Side-chain swaps in a minibinder for GreA

The target is the transcription elongation factor GreA from Candidatus Uhrbacteria, possibly just one domain of it, and the binder has 79 residues.

Target: MARLTSELERLEKIERAAAAAEVRRAGEMGDFSENAGYQAAKAHLRRVNARILSLQERLKTAIPIPSGASDGTVHIGSVVEVEIAGRVTTYEILGSQESDPSRGRISYLSPLGAALMGRATGEEIIAPSGAARIVSVR

Starting design: SPPSENVFVELEPLGILYILELKEKKTGKILAQNEFQVEGKTLIKYKAEGLEKLEKEQREVFEKRIDETYKILKRIYVQ

The binder's first strand runs along the target's G95 to Q97 loop, hydrogen bonding backbone to backbone. Its second and third strands lie against target helices carrying V23, R24, Y38 and K42, while its own helix covers target Y108, A114 and M117. All structures here are computed, and every verdict on binding is a prediction rather than a measurement. Each step makes one swap in the current lead, the best design so far, and is compared with it.

1. Here's my read on E35->V: probably no real difference in predicted affinity. This third-strand glutamate rests on target V23 and R24, and the shorter valine keeps only R24. The pose shifts, trading binder V9's bonds to target Q97 for packing near target I126 and P128, which may even out. E35 stays.

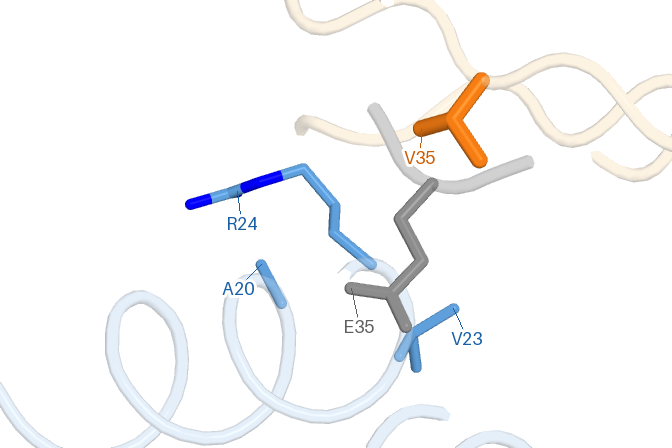
E35->V beside target A20, V23 and R24, with the old side chain gray, the new one orange and target residues blue. Only one of the repeated predictions is pictured each time, with dashes for its possible hydrogen bonds; the discussion ignores those that don't recur across predictions.

2. The G15->F change seems to hurt badly in the model, leaving no reliable placement for the binder. This loop glycine only grazes target R16 and N49. Glycine allows backbone angles that other residues resist, so phenylalanine may strain the turn or simply not fit. G15 stays.

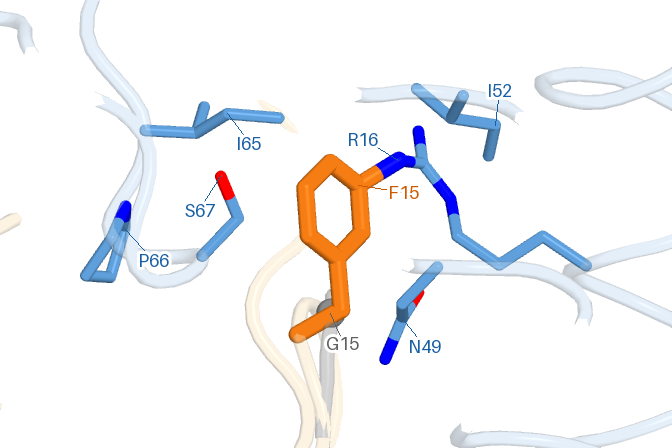
G15->F with target R16, N49 and I52 among the surrounding residues.

3. For Y77->L, the affinity prediction is a decline from the current lead. The tyrosine, late in the binder's helix, brushes target H75, while leucine makes no consistent contact. Binder V9 also loses its hold on target Q97. The small local change explains little, so the effect may be indirect. Y77 stays.

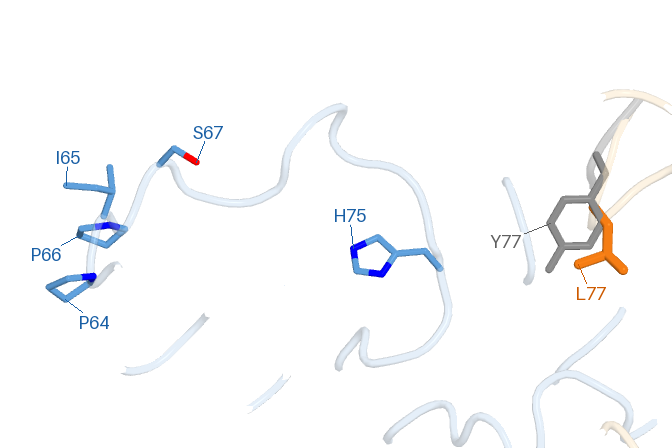
Y77->L near target H75 and P64 to S67.

4. The V9->T form of the binder is predicted to grip the target far less tightly. Valine, in the first strand, packs against target Q97 and hydrogen bonds to it through the backbone. With threonine, the model cannot settle on a binding arrangement. The two are nearly the same shape, so I suspect the hydroxyl is unwelcome where a methyl sat. V9 stays.

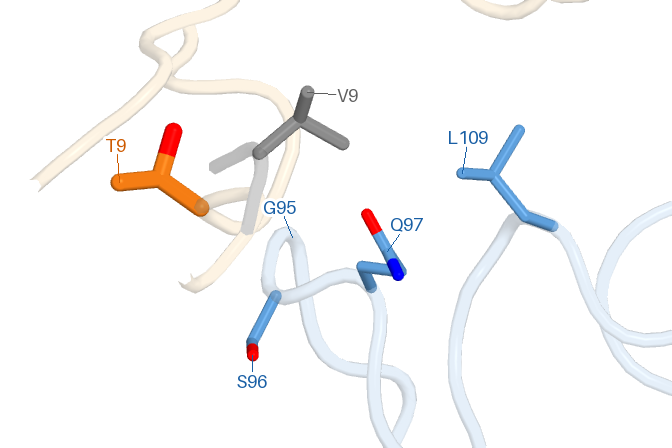
V9->T, overlaid on the earlier design's pose, with target G95, S96, Q97 and L109.

5. Swap in V38->I and the binder is expected to bind just like the current lead. Neither side chain at this third-strand position touches the target consistently, so an extra carbon has little to offer. A salt bridge appears between binder E12 and target K42 without evident benefit. V38 stays.

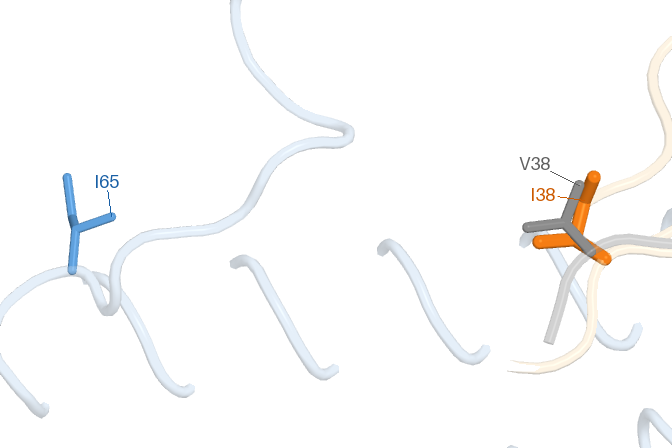
V38->I shown with target I65.

6. The modeled complex suggests that E35->F tightens binding. Phenylalanine keeps glutamate's contacts with target V23 and R24 and also reaches target Y38. Since valine gained nothing here, the ring's size and reach probably matter more than just removing the charge. Elsewhere, binder E12 and L14 pick up target K42, and L14's backbone bonds to target N49. Binder E21 loses its bond to target Y38, and binder K53 its salt bridge to target D31. This becomes the current lead.

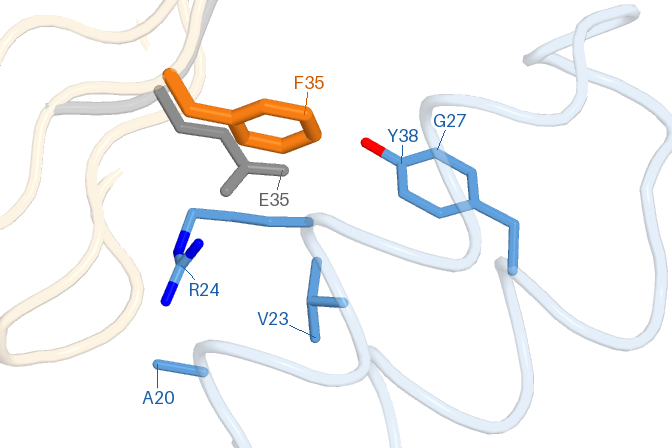
E35->F among target A20, V23, R24, G27 and Y38.

7. My read on E10->T is that predicted affinity hardly moves. The first-strand glutamate leans on target S96, a contact threonine drops. Much as in step 1, the pose shifts: binder V9 releases target Q97, while binder L11 and P13 find target I126 and P128. The new packing may offset the losses. E10 stays.

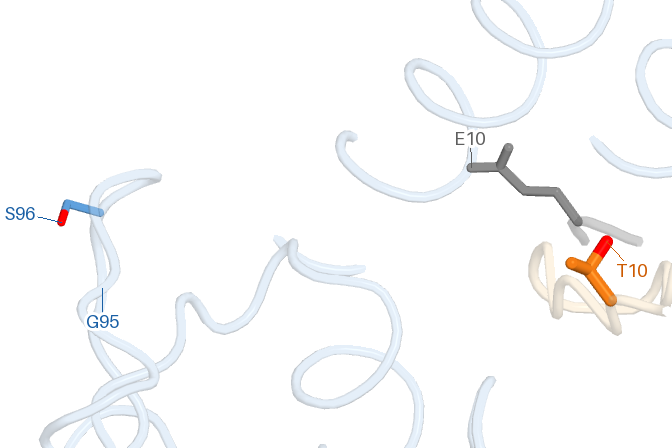
E10->T next to target G95 and S96.

8. The L14->Q change seems to hurt predicted binding. At the end of the first strand, leucine lies against target K42, L45 and R46. Glutamine adds a side-chain hydrogen bond to target N49 but loses K42. Lysine and arginine have long hydrocarbon stems, so this patch probably suits a nonpolar partner despite its charges. L14 stays.

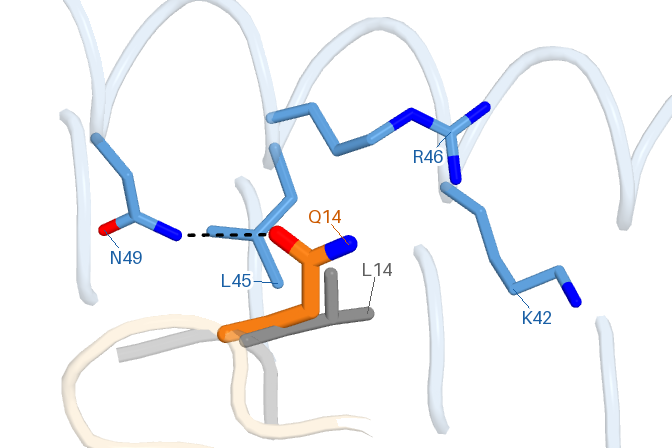
L14->Q against target K42, L45, R46 and N49.

9. For F8->K, the affinity prediction shows no real departure from the current lead. Here the first-strand phenylalanine only skims target S96 and Q97, and lysine skims Q97 alone, so little seems to be at stake. Binder R65 gains a hydrogen bond to target Q97, to no clear effect. F8 stays.

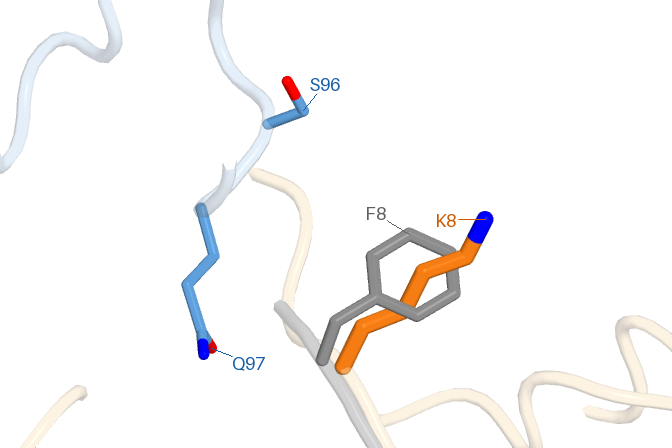
F8->K alongside target S96 and Q97.

10. The K25->R form of the binder should grip about as tightly, according to the model. Both residues reach from a binder loop to form a salt bridge with target E98, so either positive group appears to serve. K25 stays.

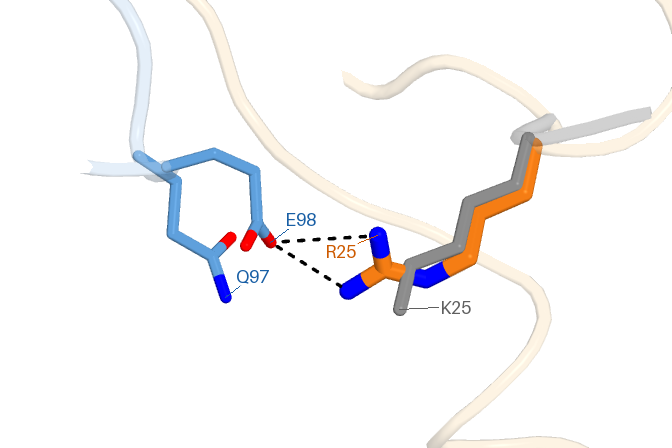
K25->R near target Q97 and E98.

11. Swap in Q33->V and the computed result is a stronger binder. The third-strand glutamine packs on target F32 and hydrogen bonds to target Y38. Valine keeps only the packing, but binder E21 takes over bonding to Y38 and binder K53 regains target D31, while binder Y46 loses a bond to target R24. A nonpolar, strand-favoring residue plausibly suits the F32 ring and frees Y38 for another partner. The current lead now carries F35 and V33.

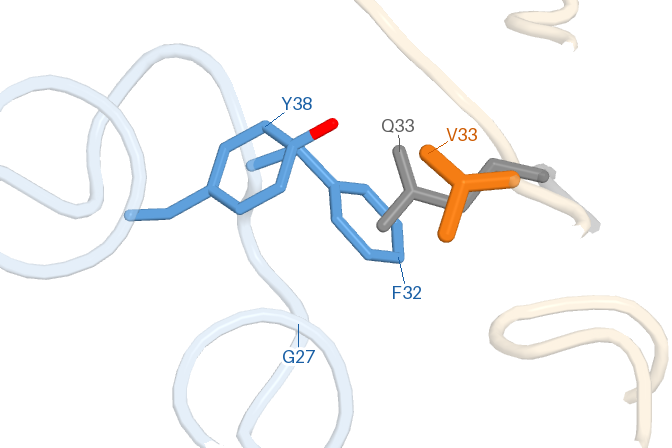
Q33->V with target G27, F32 and Y38.

12. Modeling suggests that R65->E tightens binding. From the binder's helix, arginine makes only glancing contact with target Q97 and L109, whereas glutamate hydrogen bonds to Q97. Binder F8 also settles against target E98. Arginine bonded to Q97 in step 9 without a gain, so glutamate's charge or geometry may count for more than the bond alone. E65 joins the current lead.

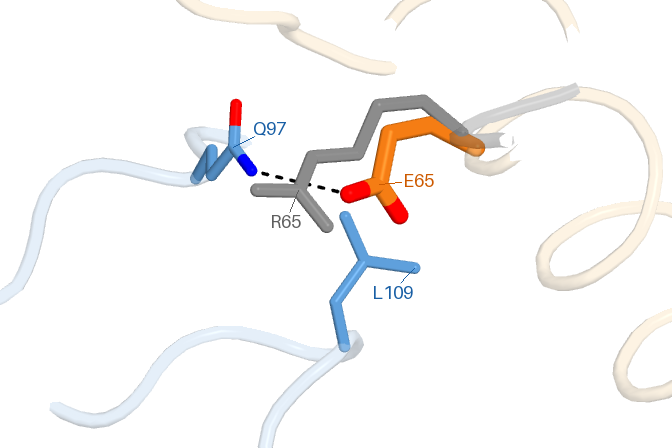
R65->E beside target Q97 and L109.

13. Here's my read on I30->L: probably a loss in predicted affinity. This loop isoleucine touches target F32, and its backbone bonds to target S33. Leucine keeps F32 and adds target Y38, but the S33 bond goes, as does binder F8's contact with target E98. Moving the side chain's branch point may nudge the loop out of position. I30 stays.

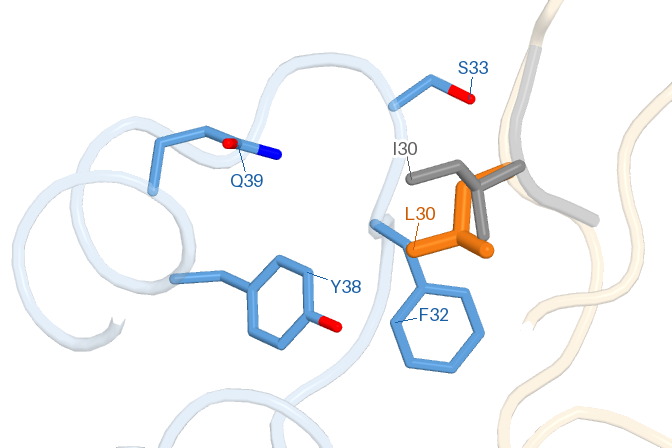
I30->L among target F32, S33, Y38 and Q39.

14. The R75->K change seems to weaken the modeled interaction. Arginine, on the binder's helix, donates hydrogen bonds to the backbone of target A114 and M117, and lysine reaches only A114. Both sit near the like charge of target R119, so the difference probably lies in arginine's broad, forked tip. R75 stays.

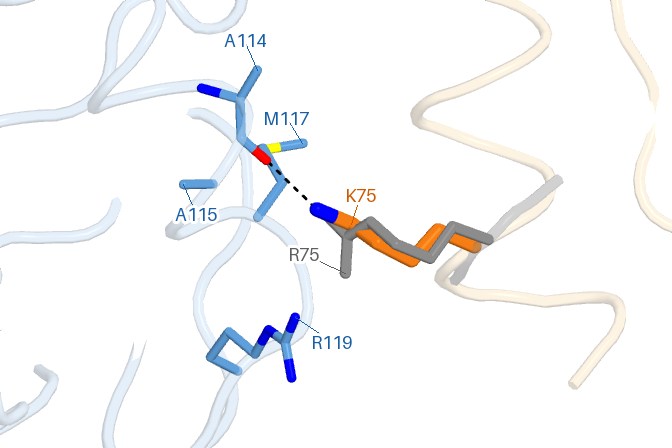
R75->K facing target A114, A115, M117 and R119.

15. For L11->T, the affinity prediction is a drop from the current lead. This first-strand leucine packs on target Y108 and pairs backbones with target G95. Threonine keeps both, adds a hydrogen bond to Y108 and touches target I76, yet neighboring binder V9 loses its bonds to target Q97. The new contacts may not make up for a smaller nonpolar surface and a loosened strand. L11 stays.

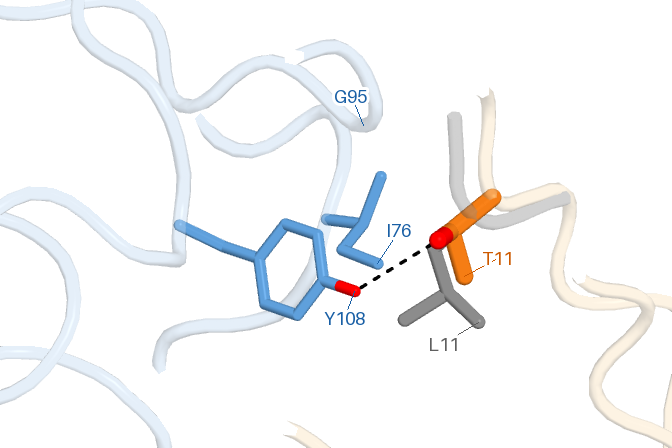
L11->T with target I76, G95 and Y108.

16. The E49->L form of the binder is predicted to hold on about as tightly. This loop glutamate touches target F32 and sits close to the like-charged target E28. Leucine removes that repulsion and adds contact with target G27, but binder E21 loses its bond to target Y38, so the effects may cancel. E49 stays.

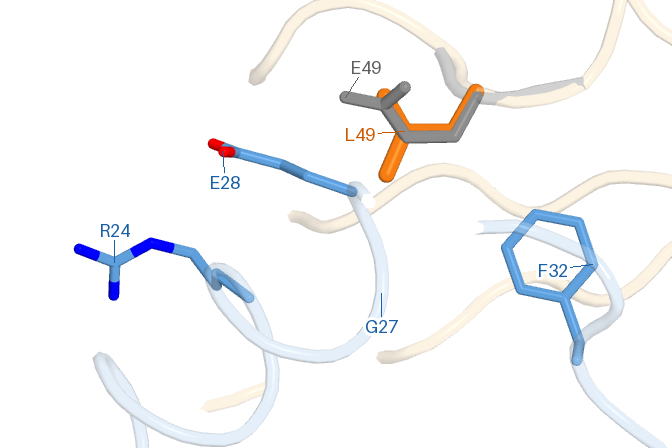
E49->L near target R24, G27, E28 and F32.

The best design overall carries Q33->V + E35->F + R65->E and is predicted to bind far better than the start, with a confidently modeled interface.

Final design: SPPSENVFVELEPLGILYILELKEKKTGKILAVNFFQVEGKTLIKYKAEGLEKLEKEQREVFEKEIDETYKILKRIYVQ

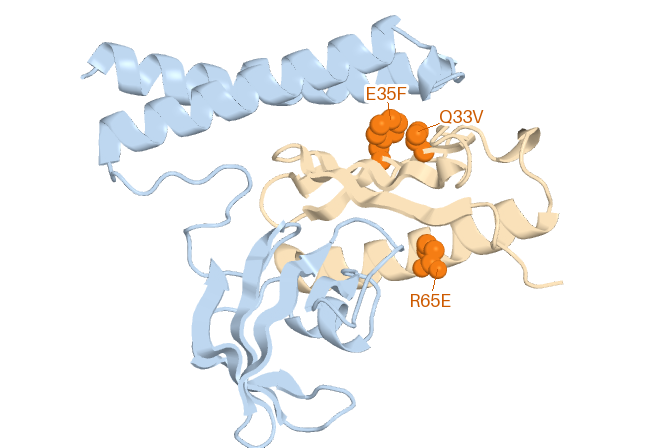
The whole final complex, with the target pale blue, the binder pale orange and the changed side chains as orange spheres.

For this target, the predictions favor nonpolar cover over its helices: an aromatic ring at binder 35 for target V23, R24 and Y38, valine at 33 for target F32, and leucine at 14 for target K42 to R46. Along the target's G95 to Q97 loop, they favor valine at binder 9, leucine at 11 and glutamate at 65. They also prefer isoleucine at 30 and arginine at 75, which each make bonds that a close relative loses. Binder 8, 10, 25, 38 and 49 tolerate the one alternative tried at each.

The swaps to avoid, by these predictions, are polar replacements at binder 9, 11 and 14, even those that add a hydrogen bond, along with bulk in place of G15 and leucine in place of Y77.